Designing a minibinder against gentisate 1,2-dioxygenase

The target is gentisate 1,2-dioxygenase from Pseudomonadota, possibly just one domain of the enzyme. Its site combines a largely hydrophobic face of strands with a short helix and some polar loops.

Target sequence: MQLLPKGFASRVARTTDSTIYHVVEGSGQVTIGNETFHFTAKDIFVVPTWHGVSFQTTEDTVLFSFSDKPVQEALGLFREARY

Starting binder, 94 residues: AELVKKYGKIKKPNKKKVKKFIKLADKKKKKIKKLLKAAGINNKKLYKELDKYVYALKIFVVFGVRSPELFEKLTKKVQKHKKKFIKLLKKIVA

A model of the two together, with the target as the first chain:
Amino acid sequence: MQLLPKGFASRVARTTDSTIYHVVEGSGQVTIGNETFHFTAKDIFVVPTWHGVSFQTTEDTVLFSFSDKPVQEALGLFREARY
Amino acid sequence: AELVKKYGKIKKPNKKKVKKFIKLADKKKKKIKKLLKAAGINNKKLYKELDKYVYALKIFVVFGVRSPELFEKLTKKVQKHKKKFIKLLKKIVA
């Protein structure tokens, strides 16, 4: 579970896992690859493997996520890049 | 905790979005099991803990915003089962 304050703007990151996000509360934009999506409470979106992702919140935001990252890390397969 | 108090009185789960999460979560669970099988990991307890973790995620998505009490309870269950799954996974691959 991640808490992102209102007005938060993340750096772009890519990771080898894929992640399902559930917006518990909040609103803003998520940029995945070259596309930007607006999100609000109860929205669900997927960040595919090795896609650049960044978040720009317009309200305090609570995210739940489900990812294969812990399994990739345990098997030595996880890789990341930050920009 | 504060976000649950602020929005916890809104009890309108979106059926379409809940069904989407369940479908995606089950798909990702299957992909994780394939990755574990490919790595030679066949531990029955680990697979059961993954099932419990995914179930806890689904229950949270369905019910977790209905009250501050449910939010806290179901968040703790998700964290508990996630920790159990990761702990067992690390022991197996160590």

All structures and binding effects here are computed, and none is measured. Every mutation is in the binder, and each candidate is compared with the baseline, the best design so far.

1. Do L3Q and K28A improve complementarity with the target? No, predicted binding worsens greatly, so the starting design remains the baseline. Binder Q3, in helix 1, reaches target E25. In helix 2, however, K28 hydrogen bonds to target S18 and lies along I20, F66 and S67, whereas alanine keeps only F66. Lost reach is a plausible cause, though the mutations are not tested separately.

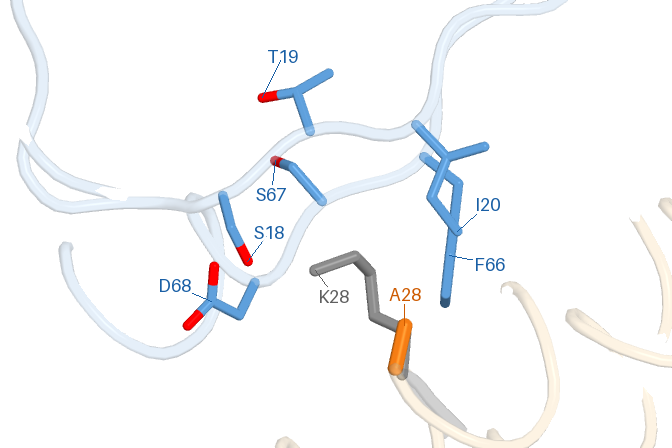
K28A near target S18, I20, F66 and S67, with the old side chain gray, the new one orange and target residues blue. These views use one predicted model apiece and draw its polar contacts as dashes; a bond that most other predictions lack is treated as absent in the text.

2. Do L35F and I41M improve or worsen binding? They are predicted to worsen it sharply, leaving no reliable bound arrangement. Binder L35, in helix 2, normally rests against target V71 and L75, while loop residue I41 only grazes L75. A rigid ring may fit poorly in the leucine's place.

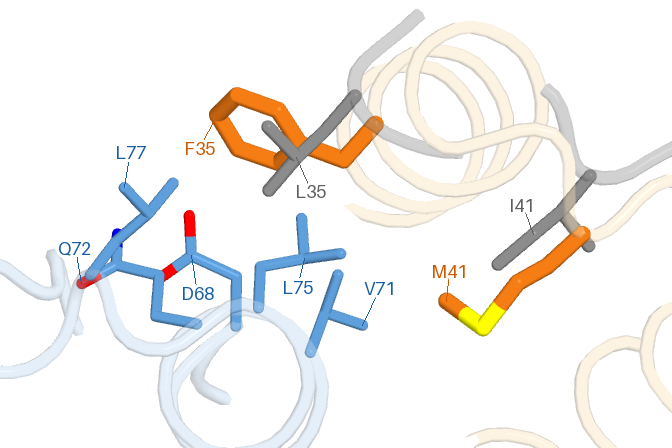
L35F and I41M near target V71, L75 and L77.

3. Is F21I bad news for binding? Yes, predicted binding suffers badly. The ring in binder helix 2 covers target I20 and I44, but isoleucine merely brushes I20. The binder shifts, forming salt bridges to target D17 while losing its links to K42, D43 and I44. The ring probably helps seat this helix.

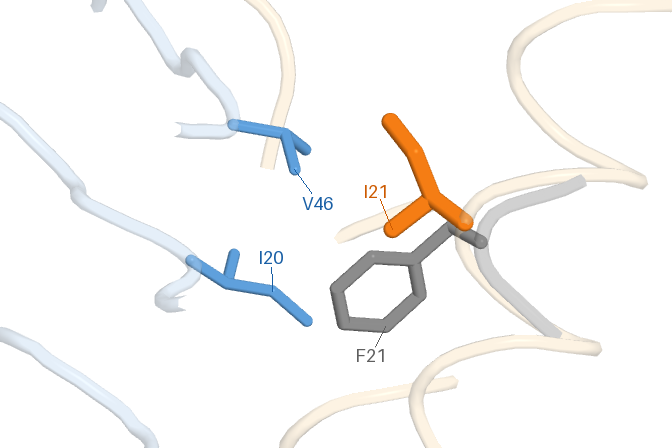
F21I near target I20 and V46, with the old binder laid onto the new pose.

4. Does binding rise after Y7R and I41M? No, the prediction stays about flat, and neither is kept. Binder Y7, in helix 1, touches target E25, but arginine finds no steady partner despite its opposite charge. Binder M41 still only grazes target L75. Its tolerance here points toward L35F as the trouble in candidate 2.

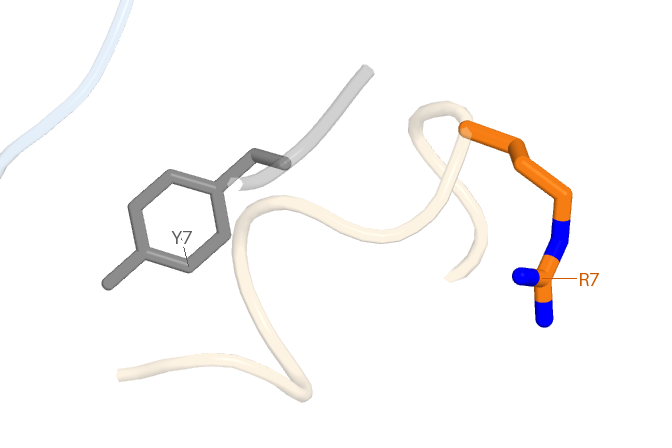
Y7R, with the old binder laid onto the new pose and no target residue close enough to draw.

5. Is A39N a gain or a loss for binding? Seemingly a gain, as modelled, and it joins the baseline. This position in binder helix 2 touches target L75 both as alanine and as asparagine, so the contacts do not explain the improvement.

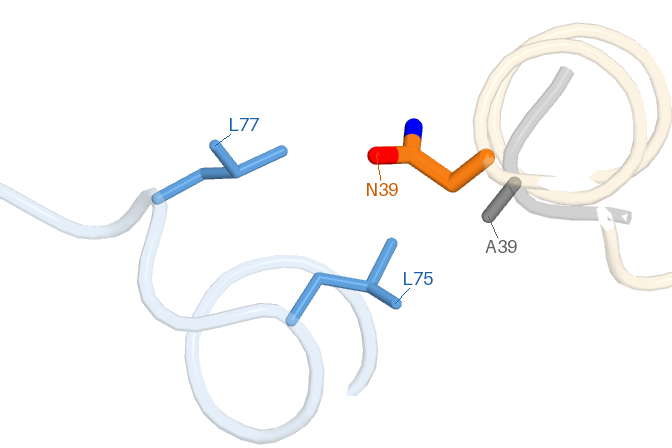
A39N near target L75 and L77.

6. What does L36M do to complex formation? It is predicted to leave it essentially unaffected, and is not kept. Methionine in binder helix 2 meets target V71 just as leucine does, and binder I41 settles against target L75. Either flexible hydrocarbon-rich side chain seems adequate.

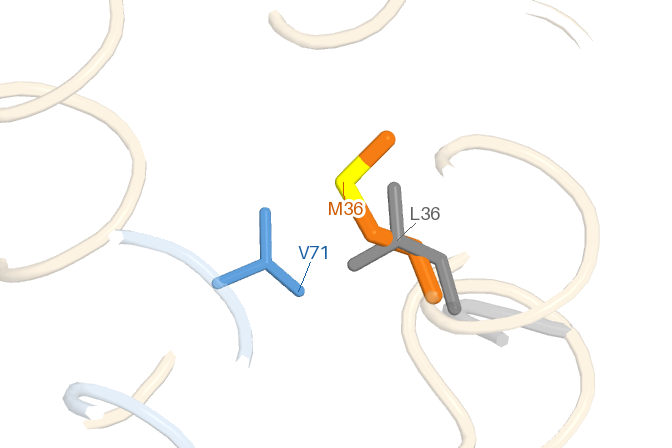
L36M near target V71.

7. Do Y53W and L57N improve complementarity? Yes, predicted binding improves, and both enter the baseline. In binder helix 3, the larger ring of W53 keeps target F66 and also reaches P70, while N57 retains leucine's contacts with target F64 and F66. Helix 2 trades several contacts, with binder A25 now meeting target F66. Broader aromatic coverage may help, but neither mutation can take the credit alone.

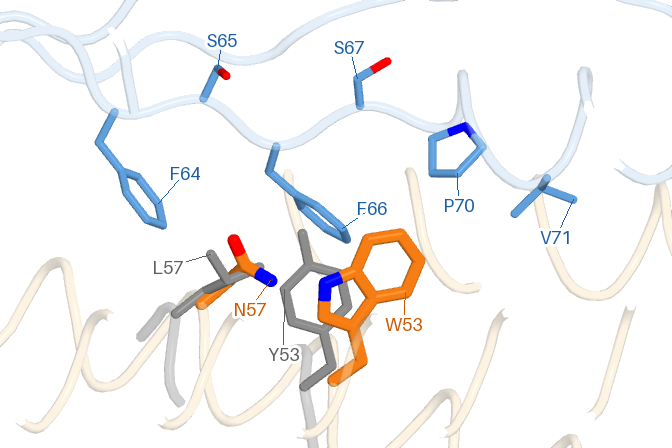
Y53W and L57N near target F64, F66 and P70.

8. Does V54K improve or worsen binding? It worsens it greatly in the prediction. Lysine in binder helix 3 still touches target F66, as valine does, but neighbouring W53 loses target P70. Placing a charge against this hydrophobic surface is probably costly.

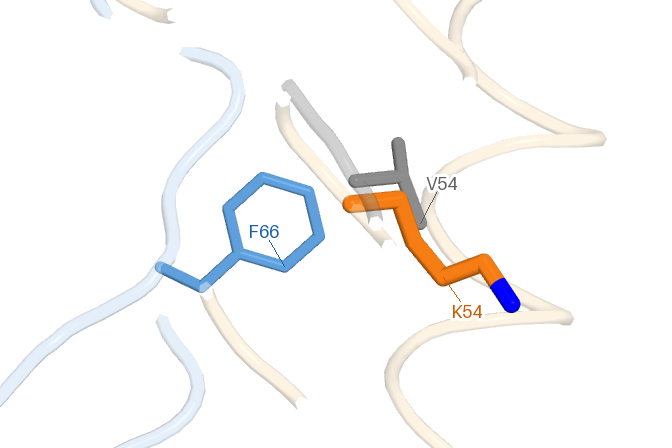
V54K near target F66.

9. Are L35N and K90R bad news? No, the predicted effect is about neutral, and the baseline stands. Binder N35 gives up leucine's contacts with target L75 and L77, while R90, in helix 4, leans more firmly on target A74. Either these changes offset each other or neither matters much.

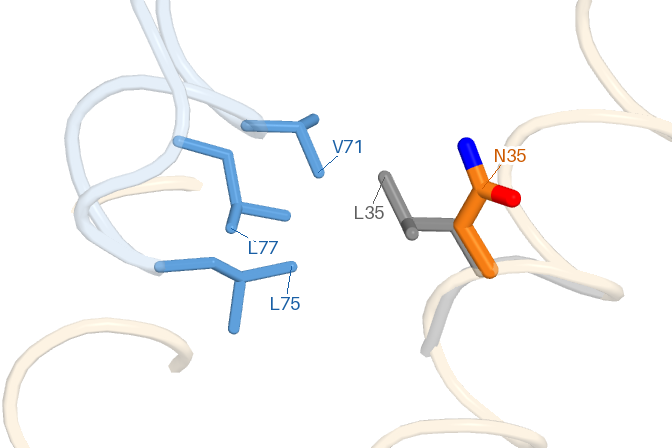
L35N near target V71, L75 and L77.

10. Does binding rise after N57A and I86L? No, it is predicted to fall. Binder A57 still touches target F64 and F66, and L86 in helix 4 still touches P70. However, binder A25 loses target F66 and W53 loses P70. The surrounding fit may loosen, through either mutation.

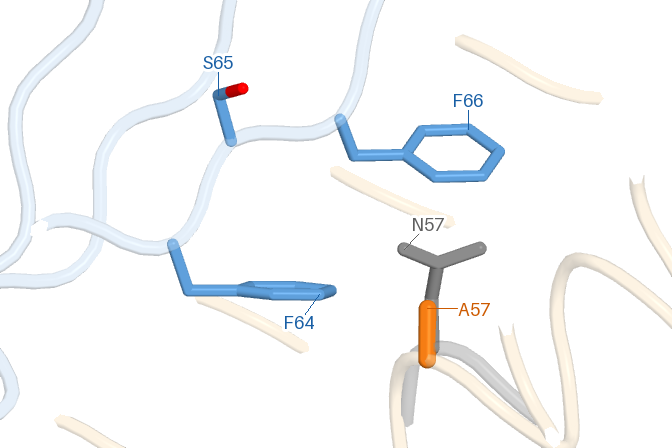
N57A near target F64, S65 and F66.

11. Are L36R and K90L a gain or a loss? Seemingly a large loss, with no dependable complex predicted. In the baseline, binder L36 and K90 only skim target V71 and A74, respectively, so lost contacts explain little. Arginine may bring an unwelcome charge to the hydrophobic target helix, though K90L could also be responsible.

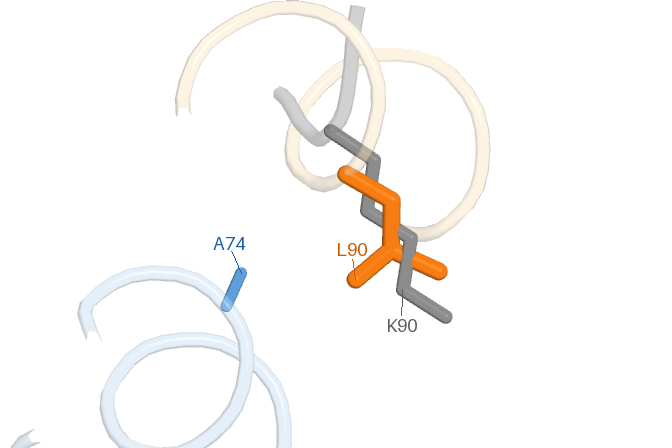
K90L near target A74, with the variant laid onto the earlier design's pose.

12. How do L24V and F60L affect complex formation? It is predicted to be strongly disfavoured. Binder V24, in helix 2, keeps leucine's partners, target I20 and V46. In helix 3, F60 spans target M1, V24 and F64, but leucine reaches only F64. Both side chains shrink, probably leaving the strand face less well covered.

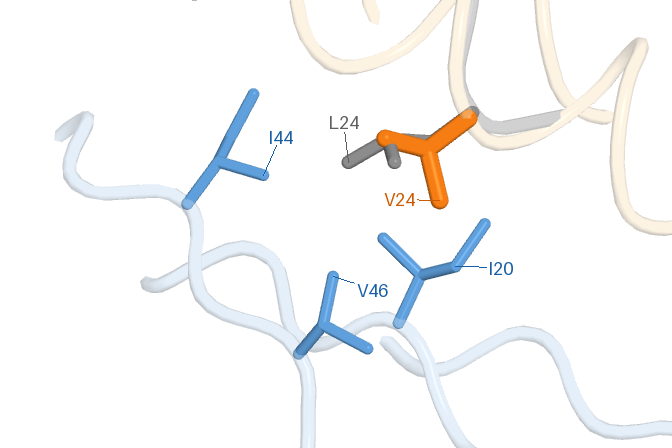
L24V near target I20, I44 and V46.

13. Does F21Y improve complementarity? No, predicted binding is about unchanged, so phenylalanine stays. Binder Y21 keeps target I20 and I44, though it loses F64. Set beside F21I, this suggests that the aromatic ring matters and an added hydroxyl is tolerated.

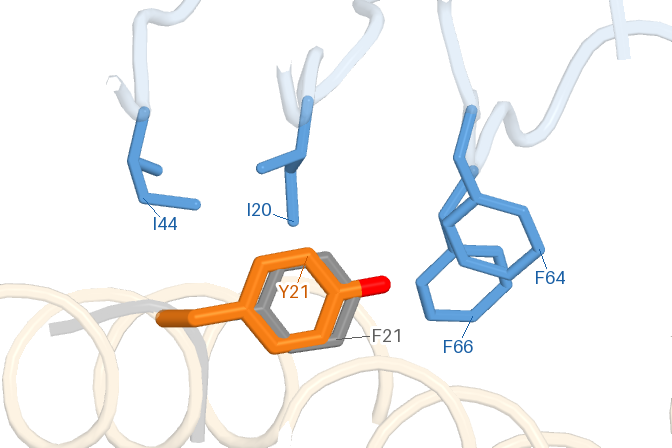
F21Y near target I20, I44 and F64.

14. Does L36F improve or worsen binding? Neither; the prediction looks neutral, and it is not adopted. The ring makes fuller contact with target V71 than leucine does, while binder N39 loses target L75. Extra hydrophobic bulk here seems to bring no net benefit.

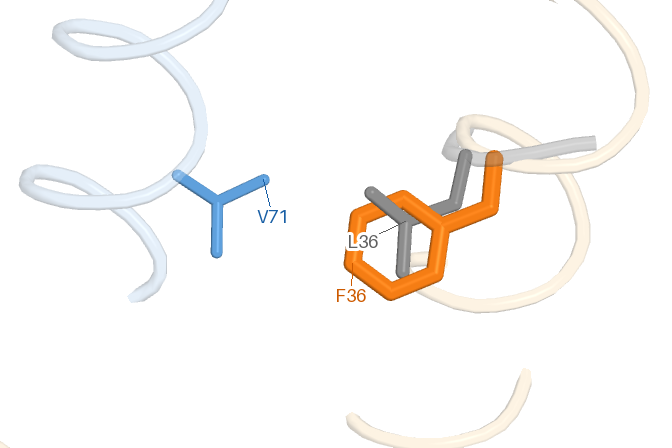
L36F near target V71.

15. Is V61P bad news for binding? No, it is predicted to be roughly neutral, and valine stays. Proline in binder helix 3 keeps target H22 but loses F64, while binder K28 gains a salt bridge to target D68. Proline often disrupts helices, but may be tolerated because it sits near this one's end.

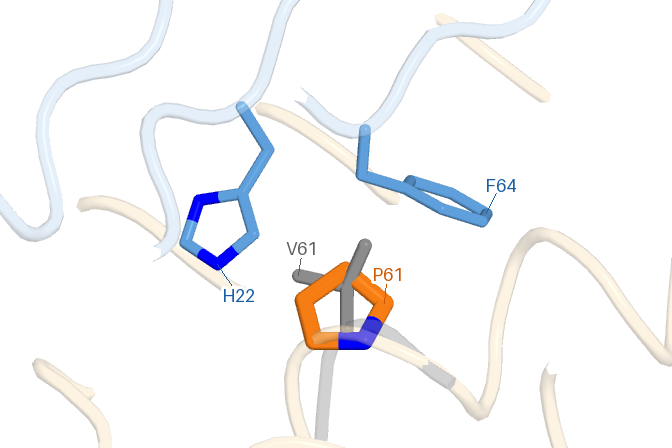
V61P near target H22 and F64.

16. Does binding rise after W53I and L89Y? No, it falls steeply in the prediction, which finds no trustworthy placement. The pair removes the binder ring covering target F66 and P70, and adds a bulky one in helix 4, where leucine fits against target V71 and A74. A gap, crowding or both could be responsible.

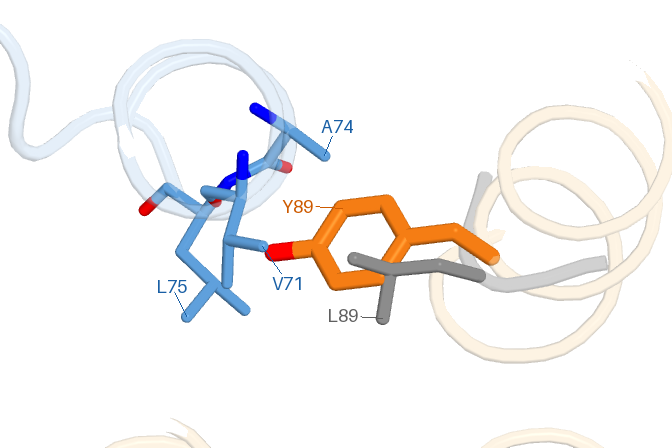
L89Y near target V71, A74 and L75, with the variant laid onto the earlier design's pose.

17. Are L35F and I41L a gain or a loss? Seemingly a heavy loss, again without a credible modelled complex. Baseline L35 lies against target L75 and L77, while binder I41 is peripheral. Both pairs containing L35F fare badly and the pair containing L35N is neutral, suggesting that excess bulk matters more here than polarity.

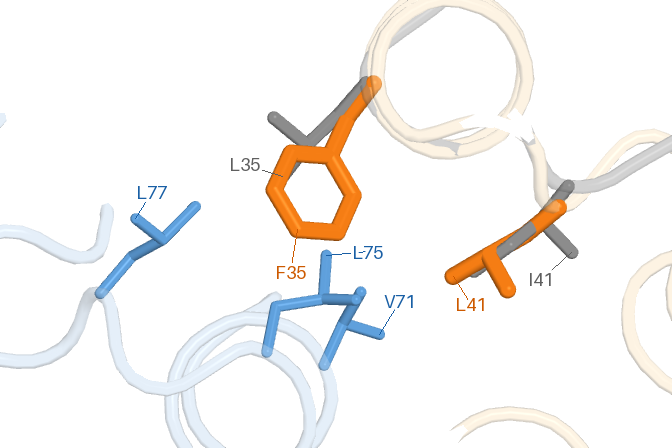
L35F and I41L near target V71, L75 and L77, with the variant laid onto the earlier design's pose.

18. What do K28M and V65Y do to complex formation? It is predicted to be favoured, and both are kept. Binder M28 preserves lysine's contacts with target I20, F66 and S67 and adds D68, while binder K31 takes over hydrogen bonding to target S18. In a binder loop, valine touches only target V24, but Y65 also reaches K42 and hydrogen bonds to H22. Either mutation, or both, may supply the gain.

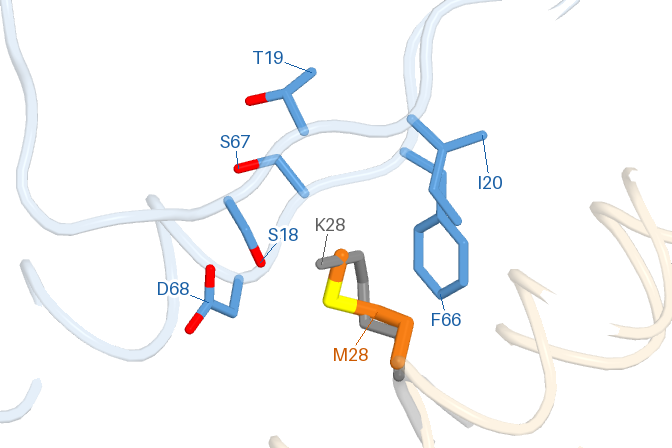
K28M near target S18, I20, F66, S67 and D68.

The best design overall carries K28M, A39N, Y53W, L57N and V65Y. It is predicted to bind far better than the starting design, with a confidently modelled interface.

Final sequence: AELVKKYGKIKKPNKKKVKKFIKLADKMKKKIKKLLKANGINNKKLYKELDKWVYANKIFVVFGYRSPELFEKLTKKVQKHKKKFIKLLKKIVA

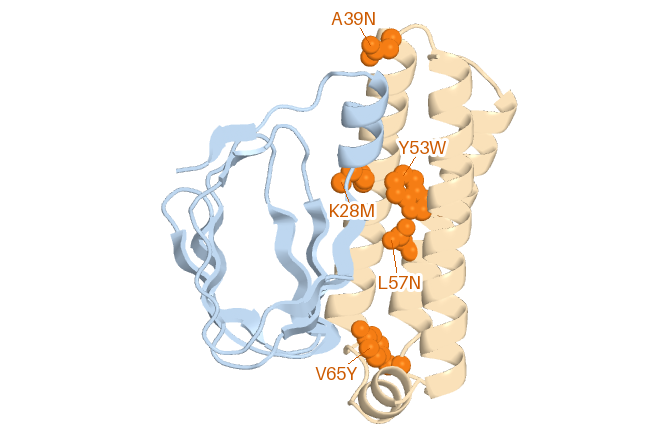
The whole final complex, with the target pale blue, the binder pale orange and side chains that differ from the start as orange spheres.

The predictions favor broad hydrophobic cover of the target's strands. That means an aromatic ring at binder position 21 over target I20 and I44, and a small nonpolar residue at 54 beside target F66. With less certainty, because they change in pairs, they favor leucine at 24, a long side chain at 28, asparagine at 57, and rings at 53, 60 and 65. Around the edge, asparagine suits binder position 39, and binder K17 and K31 form salt bridges with target D43 and D68.

Along the target helix, the predictions favor retaining leucine at binder positions 35 and 89, while 36 accepts several hydrophobic shapes. They argue against losing the ring at 21 or placing lysine at 54 and, more tentatively, against bulky rings at 35 or 89 and arginine at 36.